Designing a minibinder for a bacterial N-acetyltransferase domain

A tryptophan presents its broad aromatic ring from a helix of the target, a bacterial N-acetyltransferase domain-containing protein. The site also includes acidic, basic and hydrophobic residues in loops and strands. All structures and binding effects described here are computed predictions, not measurements.

Target sequence: MPVVARMIRLDYFTPADFSQLIAWIDSPHLLMNWSGPMFNFPLTPDKLEWYLQDTNQLGESDVFIFKAVDTTTETVVGHISLGSLSQKNSAARISRVFIAPEQRGRGLARRMLTEALRFGFEQLKLHRIDLGVYDFNEAAIRAYTRAGMQQEGCSRDILRYEGEYWSLIEMSMLDHEWRTLHPQG

Starting binder, 64 residues: MKAIYKAYYLLRKARKYYDRDDDEEAEKILKEILEGLSDEDKDEFVRMVRIESHQLYEEYAAQQ

Co-folded model of the target and the binder:
């Protein structure tokens, strides 16, 4: 069982993972939802090489990019990043959260987010972690709330996409809130 | 969109200088970014920064 102590493990994202992510992010709307305007469709290995530049080095990097692995099957089920790291403010931002469509409905988004929060609060010793989520991603908002994130604002109509305006909900969690939910054993 | 990718990478460098309290070097890089972007790319860049980093947006907005 707990075995799983943790059903999800975060491993560093590497070039070996590119083709799967490219296959997952297979439409312009999905790309915009996943990455905002950071990438133009289609996603390509060149763009992902740029995405990995100067990442994933503890003590050096300002960005950590992960794949989520289901520990019971050893399959990659998702993607998440923790970036904009500030030592001065003891803070970082979660971005580019994705769960493979065939894996949805299993609570994996909340579990993957929890592992990213654990990395930030316990490994990096951060005080604050935040994220943005488009307001139409209702399942994601619920998963993040259940992981302990709190809504703190909304950037209304921040992005225009194909004649529609998208609003971004800002959510955050603080280190003492993390410790209350995850007392040290 | 090579200009935007380079701009965002330089923004990560500027953040590292800000994090070390070297605001002058950080602002110098931010000005280089803005001077290297067309007006259309500036608008896209600002929206990207707002979505990617709330803190850097506030600092960027203060320079405008």
């Amino acid at each position: 069982m707990p075995v799983v102590a943790r059903m999800i493990r975060l491993d560093y994202f590497t070039p070996a993972d590119f083709s799967q992510l490219i296959a997952w992010i297979d439409s312009p709307h999905l790309l915009m939802n996943w990455s905002g305007p950071m990438f133009n469709f289609p996603l390509t290995p060149d763009k992902l090489e740029w995405y990995l530049q100067d990442t994933n080095q503890l003590g050096e990097s300002d960005v950590f990019i992960f794949k989520a692995v289901d520990t019971t099957t050893e399959t990659v089920v998702g993607h998440i990043s923790l970036g904009s790291l500030s030592q001065k403010n003891s803070a970082a931002r979660i971005s580019r959260v994705f769960i493979a469509p065939e894996q949805r409905g299993r609570g994996l988004a909340r579990r993957m987010l929890t592992e990213a929060l654990r990395f930030g609060f316990e490994q990096l010793k951060l005080h604050r972690i935040d994220l943005g989520v488009y307001d139409f991603n209702e399942a994601a908002i619920r998963a993040y709330t259940r992981a302990g994130m709190q809504q703190e604002g909304c950037s209304r109509d921040i992005l225009r996409y194909e004649g529609e305006y998208w609003s971004l909900i800002e959510m955050s969690m603080l280190d003492h809130e993390w410790r209350t939910l995850h007392p040290q054993g | 969109m090579k200009a935007i990718y380079k701009a965002y990478y330089l923004l990560r460098k500027a953040r590292k200088y800000y994090d070390r309290d070297d605001d002058e070097e950080a602002e110098k890089i931010l000005k280089e970014i803005l001077e290297g972007l067309s007006d259309e790319d500036k608008d896209e860049f600002v929206r990207m920064v707002r979505i990617e980093s709330h803190q850097l947006y506030e600092e960027y907005a203060a320079q405008q």

Each variant is compared with the baseline, the best design so far, which changes only when a variant improves on it. Substitutions are always in the binder, and residues of the other chain are marked "target". Because substitutions arrive in groups, explanations of outcomes are inferences.

What does Tyr9→Trp/Arg12→Glu/Ile51→Val do to the starting binder?

Result: The variant is predicted to be severely damaging, with no reliable bound structure. In the baseline's first helix, Tyr9 hydrogen-bonds to target Asp54, while Arg12 bonds to the backbone of target Gln53 and Asp54 and forms a salt bridge with target Asp62. Glutamate would probably be repelled here. Valine also shortens third-helix Ile51, which rests against target Pro37, Ile158 and Leu168.

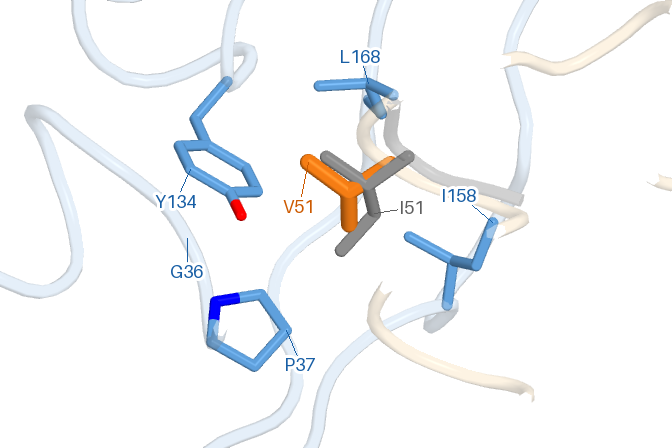
Ile51→Val near target Pro37, Ile158 and Leu168, with the old side chain gray, the new one orange and target residues blue. Dashes in these pictures mark polar contacts in a single prediction; the text goes by what most predictions agree on, which may be fewer bonds.

How does Ala7→Ile/Tyr18→Leu/Ile51→Arg fare?

Result: It is predicted to be highly damaging. The binder shifts, and Arg51 retains only target Pro37, suggesting that a long, charged side chain suits this hydrophobic patch poorly. New salt bridges to target Glu60 do not compensate. Positions 7 and 18 hardly engage the target.

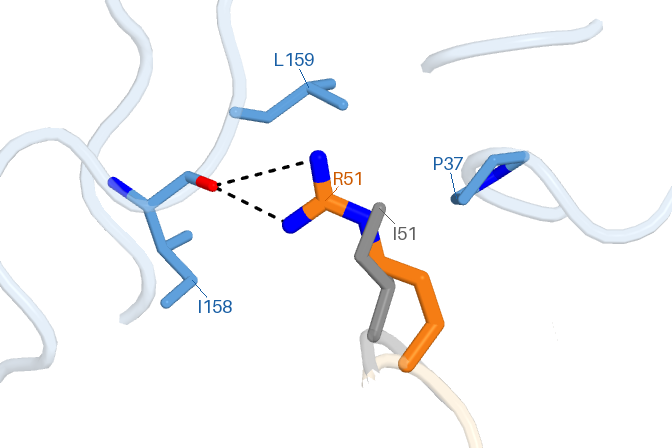
Ile51→Arg near target Pro37, Ile158 and Leu159.

What follows from Ile4→Thr/Tyr9→Asn/Lys16→Met/Gln55→Lys?

Result: This set is predicted to be advantageous and becomes the baseline. Asn9 gives up target Asp54, and its small amide hydrogen-bonds to target Trp50 and Gln53. Position 16 trades a bond to the backbone of target Glu60 for packing against target Asp62, and Met48 gains contact with target Trp50. Thr4 and Lys55 make no lasting contacts. No single substitution can be credited.

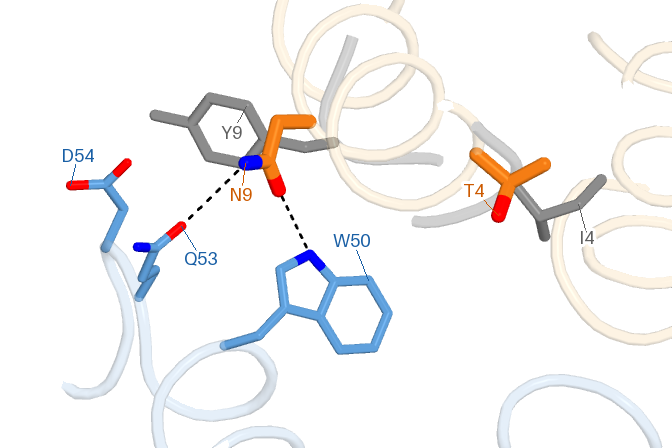
Tyr9→Asn and Ile4→Thr, with target Trp50, Gln53 and Asp54.

What happens with Arg15→Lys/Asp21→Asn/Met48→Glu?

Result: The combination is predicted to be very damaging, and no dependable pose emerges. Asparagine removes the charge that pairs loop residue Asp21 with target Lys88, while glutamate puts a charge where Met48 meets target Trp50. Lysine keeps the charge of Arg15, which lies against target Ser84, but changes its shape.

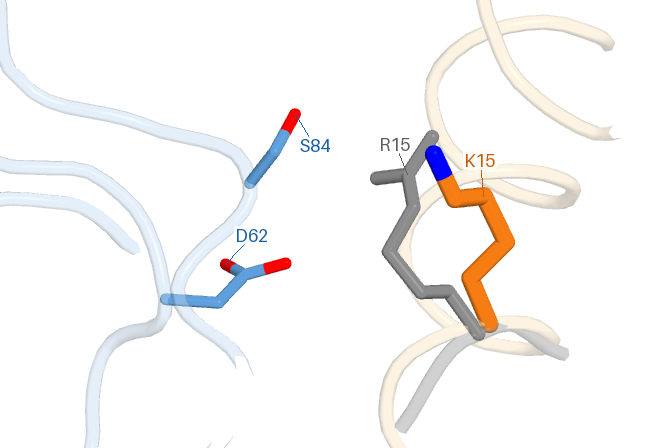
Arg15→Lys near target Asp62 and Ser84.

How does Tyr5→Ile/Met16→Ser/Tyr18→Pro/Met48→Glu compare?

Result: It too is predicted to be severely damaging, leaving the binder's placement uncertain. Tyr5 packs against target Lys47 and Trp50, so two partners of that tryptophan change together. Serine shortens the side chain meeting target Asp62, and proline may distort the first helix.

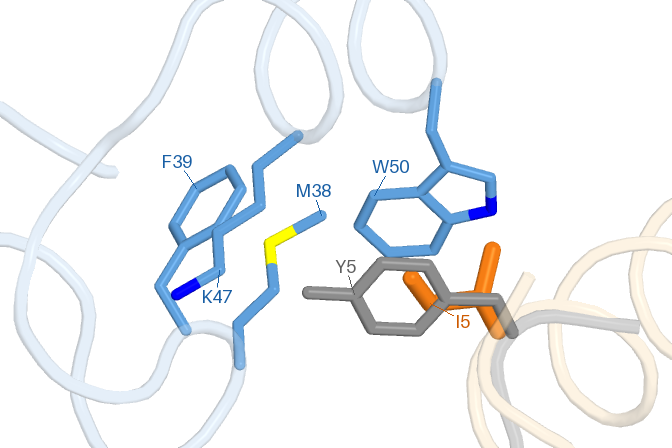
Tyr5→Ile near target Met38, Phe39, Lys47 and Trp50.

What is the effect of Tyr5→Leu/Tyr8→Leu/Arg15→Tyr/Asp21→Glu?

Result: These substitutions are predicted to be strongly damaging. In a shifted pose, both leucines touch target Trp50, but position 5 loses target Lys47 and position 8 loses target Met38. Leucine seems to cover less than tyrosine's ring. Tyr15 and Glu21 hold no steady contacts, although Glu21 remains acidic.

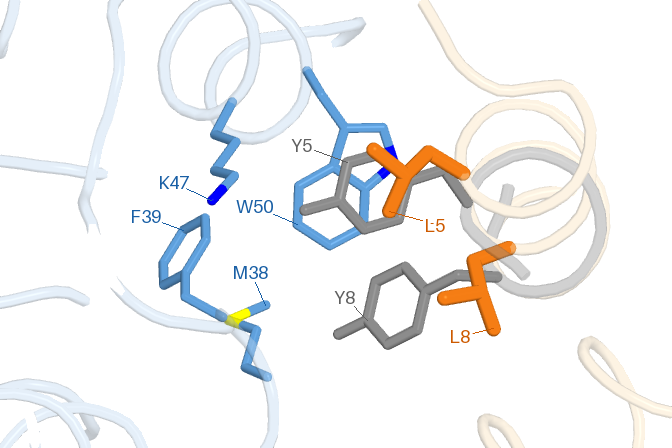
Tyr5→Leu and Tyr8→Leu near target Met38, Lys47 and Trp50.

And Tyr5→Phe/Arg12→Tyr/Arg50→Ile?

Result: The trio is predicted to be very damaging, with no trustworthy pose. Phenylalanine preserves the ring beside target Trp50, but Tyr12 cannot form the salt bridge to target Asp62. Isoleucine also shortens binder Arg50, which leans on target Ile158.

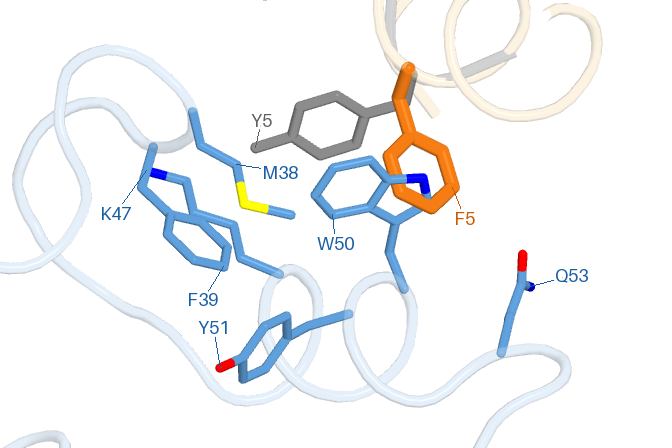
Tyr5→Phe near target Phe39, Lys47 and Trp50.

What comes of Lys2→Ile/Arg50→Gln/Glu52→Lys?

Result: The change is predicted to be highly damaging. Baseline Glu52, in the third helix, hydrogen-bonds to target Ser95 and pairs with target Arg96, which would likely repel lysine. The binder moves, none of the new residues keeps a steady contact, and Tyr8 loses target Trp50.

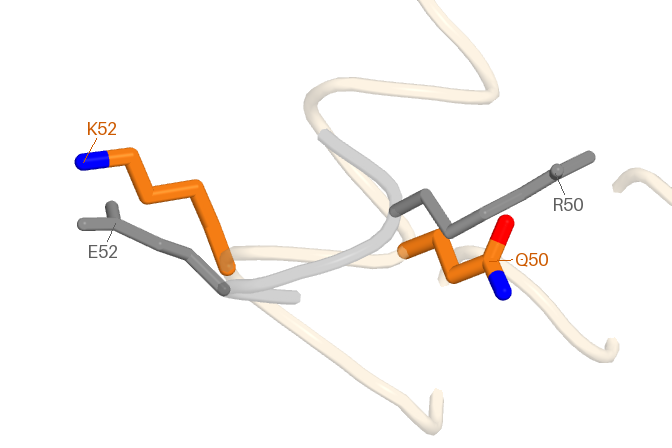
Glu52→Lys and Arg50→Gln, with no target residue near enough to be drawn.

How does the binder respond to Arg12→Val/Asp19→Thr/Arg47→Lys/Glu52→Tyr?

Result: This variant is predicted to be severely damaging and yields no convincing complex. The salt bridges at 12 and 52 become impossible. Threonine may also disrupt Asp19's hydrogen bonds to target Ser86 and the backbone of target Gln87 and Lys88. Lysine alters the group with which binder Arg47 bonds to the backbone of target Arg160.

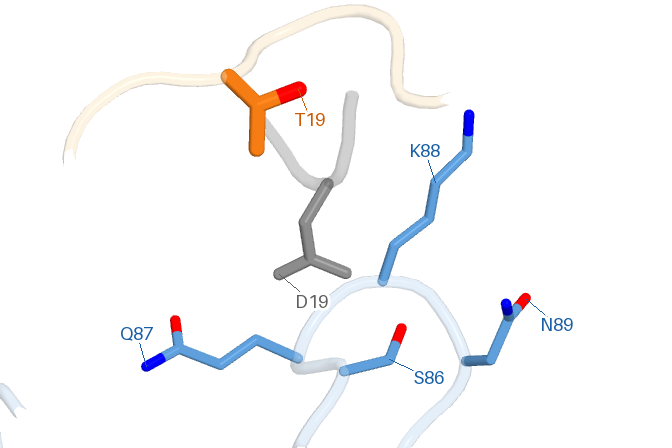
Asp19→Thr near target Ser86, Gln87 and Lys88.

What about Tyr5→Asn/Arg15→Glu/Asp21→Gln/Met48→Tyr?

Result: The set is predicted to be very damaging, with the pose unresolved. Asn5 offers little surface to target Trp50, Tyr48 may crowd it, and neutral Gln21 cannot form a salt bridge with target Lys88. Glu15 adds negative charge near target Asp62.

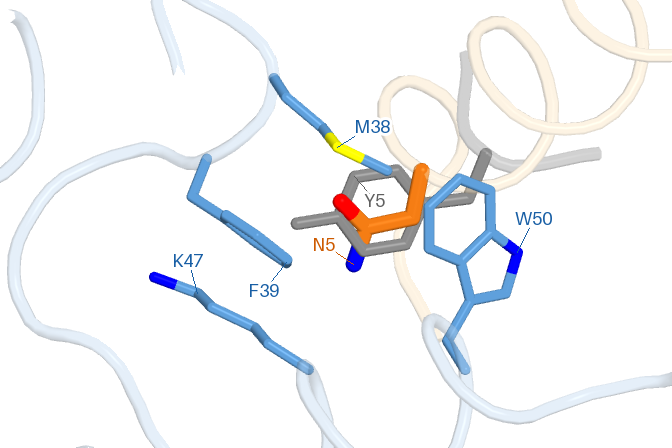
Tyr5→Asn near target Met38, Lys47 and Trp50.

Where does Tyr5→Val/Asn9→Tyr/Arg12→Tyr lead?

Result: It is predicted to be strongly damaging, again without a reliable pose. Tyr9 is already accommodated in the starting binder, so the likelier causes are the lost ring beside target Trp50 and the lost charge beside target Asp62.

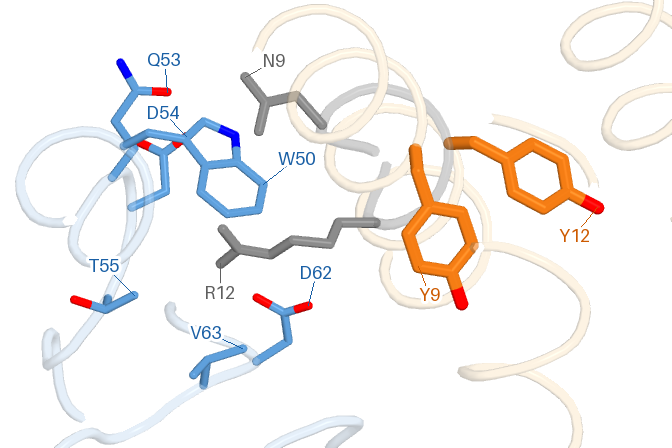
Arg12→Tyr and Asn9→Tyr near target Gln53, Asp54 and Asp62.

How does Tyr5→Lys/Tyr18→Arg/Asp19→Asn/Arg50→Glu perform?

Result: The group is predicted to be highly damaging. Lys5 touches target Trp50 and bonds to the backbone of target Met38, but loses target Lys47. Asn19 bonds to the backbone of target Leu85 and Gln87, while both it and Asp21 lose target Lys88, suggesting that this loop prefers an acidic partner. Glu50 still meets target Ile158, and Arg18 holds no contact.

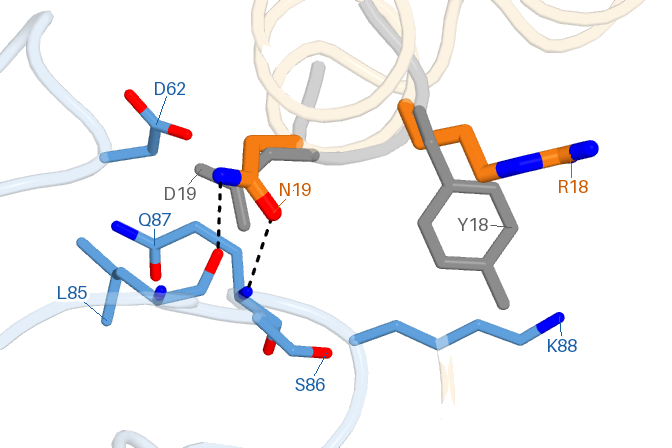
Asp19→Asn and Tyr18→Arg, with target Leu85, Ser86, Gln87 and Lys88.

What does Tyr5→Arg/Arg15→Lys/Asp19→Ser/Glu52→Gln bring?

Result: It is predicted to be severely damaging, and no credible pose is found. Acids disappear beside target Lys88 and Arg96, and Arg5 brings positive charge toward target Lys47. Any of these could outweigh the milder change at 15.

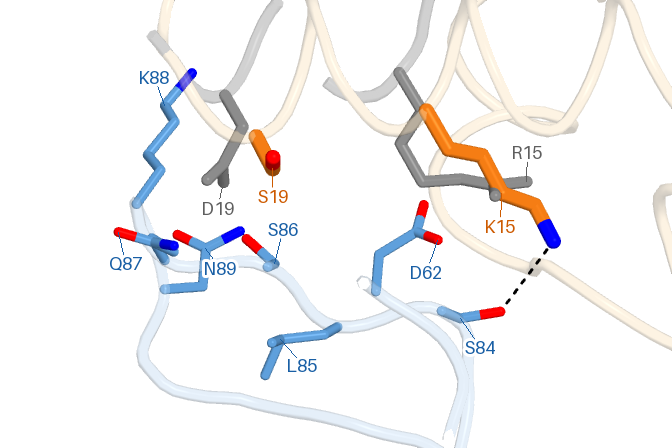
Asp19→Ser and Arg15→Lys, with target Ser84, Ser86 and Lys88.

What is expected of Tyr5→Trp/Arg12→Tyr/Arg47→Glu/Ile51→Thr?

Result: This combination is predicted to be very damaging, with no dependable structure. Trp5 stays aromatic but is bulkier. Tyr12 forfeits the salt bridge, Glu47 cannot donate arginine's side-chain hydrogen bonds, and Thr51 offers less hydrophobic surface to target Pro37 and Ile158.

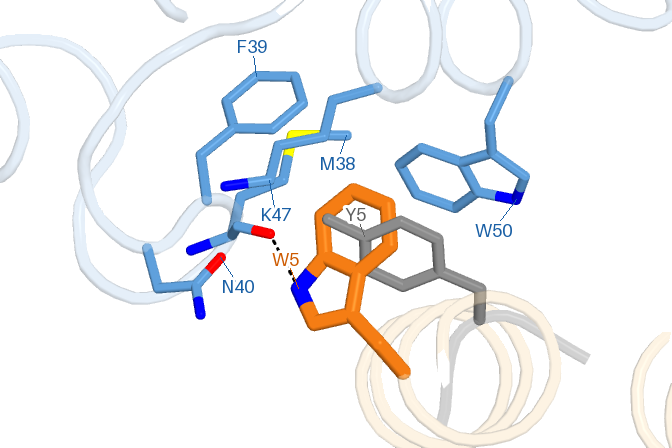
Tyr5→Trp near target Phe39, Asn40, Lys47 and Trp50.

How does Tyr8→Lys/Arg15→Tyr/Asp21→Gln turn out?

Result: The variant is predicted to be strongly damaging, and its placement is uncertain. Lysine replaces the ring lying against target Met38 and Trp50 with a flexible, charged chain. Gln21 removes the charge facing target Lys88, and Tyr15 may fit poorly by target Ser84.

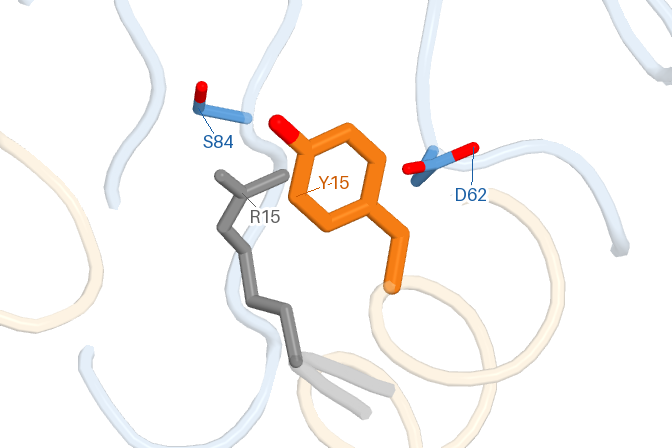
Arg15→Tyr near target Asp62 and Ser84.

What happens with Asn9→Tyr/Tyr18→Leu/Glu27→Lys/Ile51→Asp?

Result: This set is predicted to be damaging, though less so than the earlier losses. Tyr9 regains target Asp54, and Lys13 forms a salt bridge to it. Asp51 hydrogen-bonds to target Tyr134 but abandons target Pro37 and Ile158, plausibly a poor exchange. Positions 18 and 27 have little or no target contact.

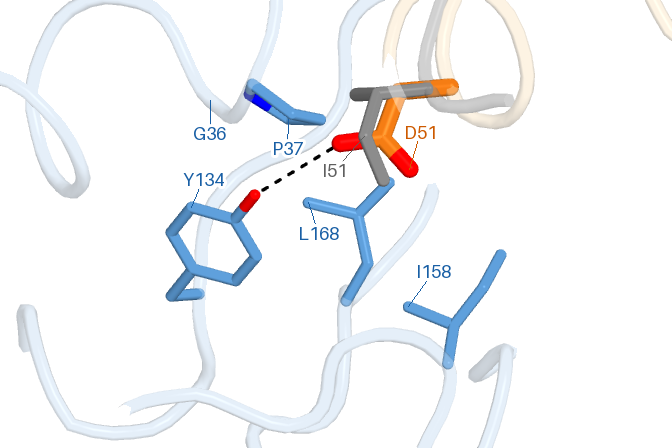
Ile51→Asp near target Pro37, Tyr134 and Ile158.

What follows from Asp19→Glu/Met48→Gln/Arg50→Ala/Glu52→Gln?

Result: It is predicted to be severely damaging, with no reliable complex. Glu19 keeps the charge but may be too long for the loop around target Ser86. The other substitutions likely weaken the third helix's contacts with target Trp50, Ile158 and Arg96.

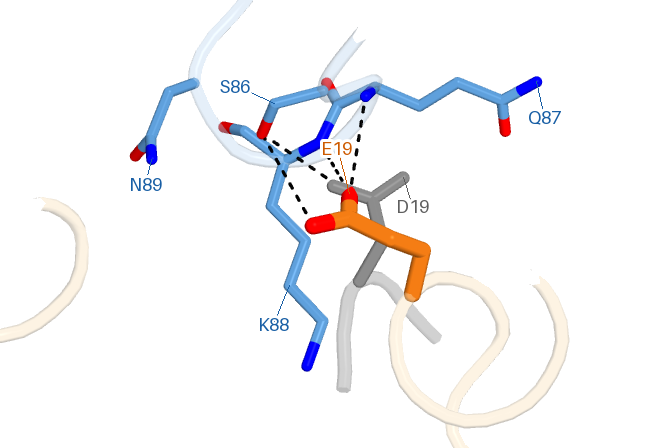
Asp19→Glu near target Ser86, Gln87 and Lys88.

How does Asn9→Tyr/Asp23→Phe/Ser53→Gly fare?

Result: These substitutions are predicted to be advantageous and are carried forward. Tyr9 packs against target Gln53 and Asp54 and hydrogen-bonds to the latter, this time with Ile51 intact. Met1 gains target Asp46 and Lys47, and Tyr5 gains target Phe39. Phe23 has no steady contact and loop residue Gly53 only grazes target Arg93, so contacts do not explain their role.

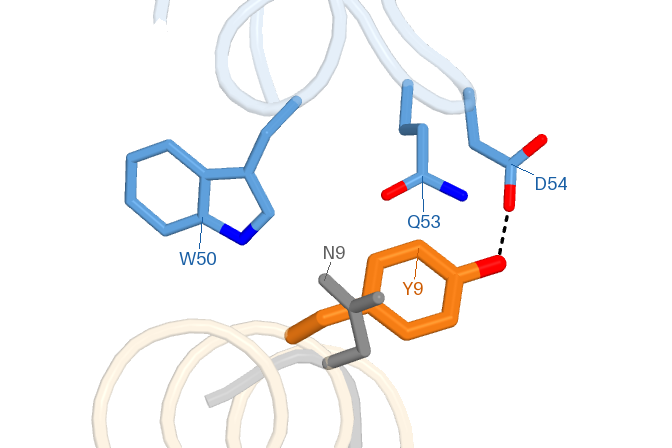
Asn9→Tyr near target Trp50, Gln53 and Asp54.

This last variant is the best overall, predicted with a confident interface to be far better than the start. It carries Ile4→Thr/Lys16→Met/Asp23→Phe/Ser53→Gly/Gln55→Lys, with position 9 back to tyrosine.

Final binder: MKATYKAYYLLRKARMYYDRDDFEEAEKILKEILEGLSDEDKDEFVRMVRIEGHKLYEEYAAQQ

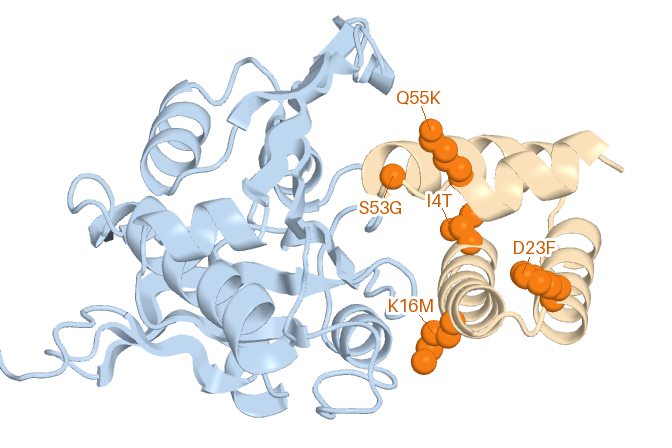
The final complex, with the target pale blue, the binder pale orange and side chains that differ from the start as orange spheres.

The predictions favor surrounding target Trp50 with aromatic Tyr5 and Tyr8 and flexible, nonpolar Met48, with hydrophobic Ile51 against target Pro37 and Ile158. They also favor complementary charges: Arg12 at target Asp62, the short acids Asp19 and Asp21 at the loop bearing target Lys88, and Glu52 at target Arg96. Tyrosine and asparagine both find hydrogen bonds at position 9, while Arg15, Met16, Arg47 and Arg50 add supporting contacts. The changes to avoid appear to be replacing the rings at 5 and 8, making 48 or 51 polar or charged, and neutralizing or reversing the paired charges. These preferences describe groups of substitutions, since no position is tested alone.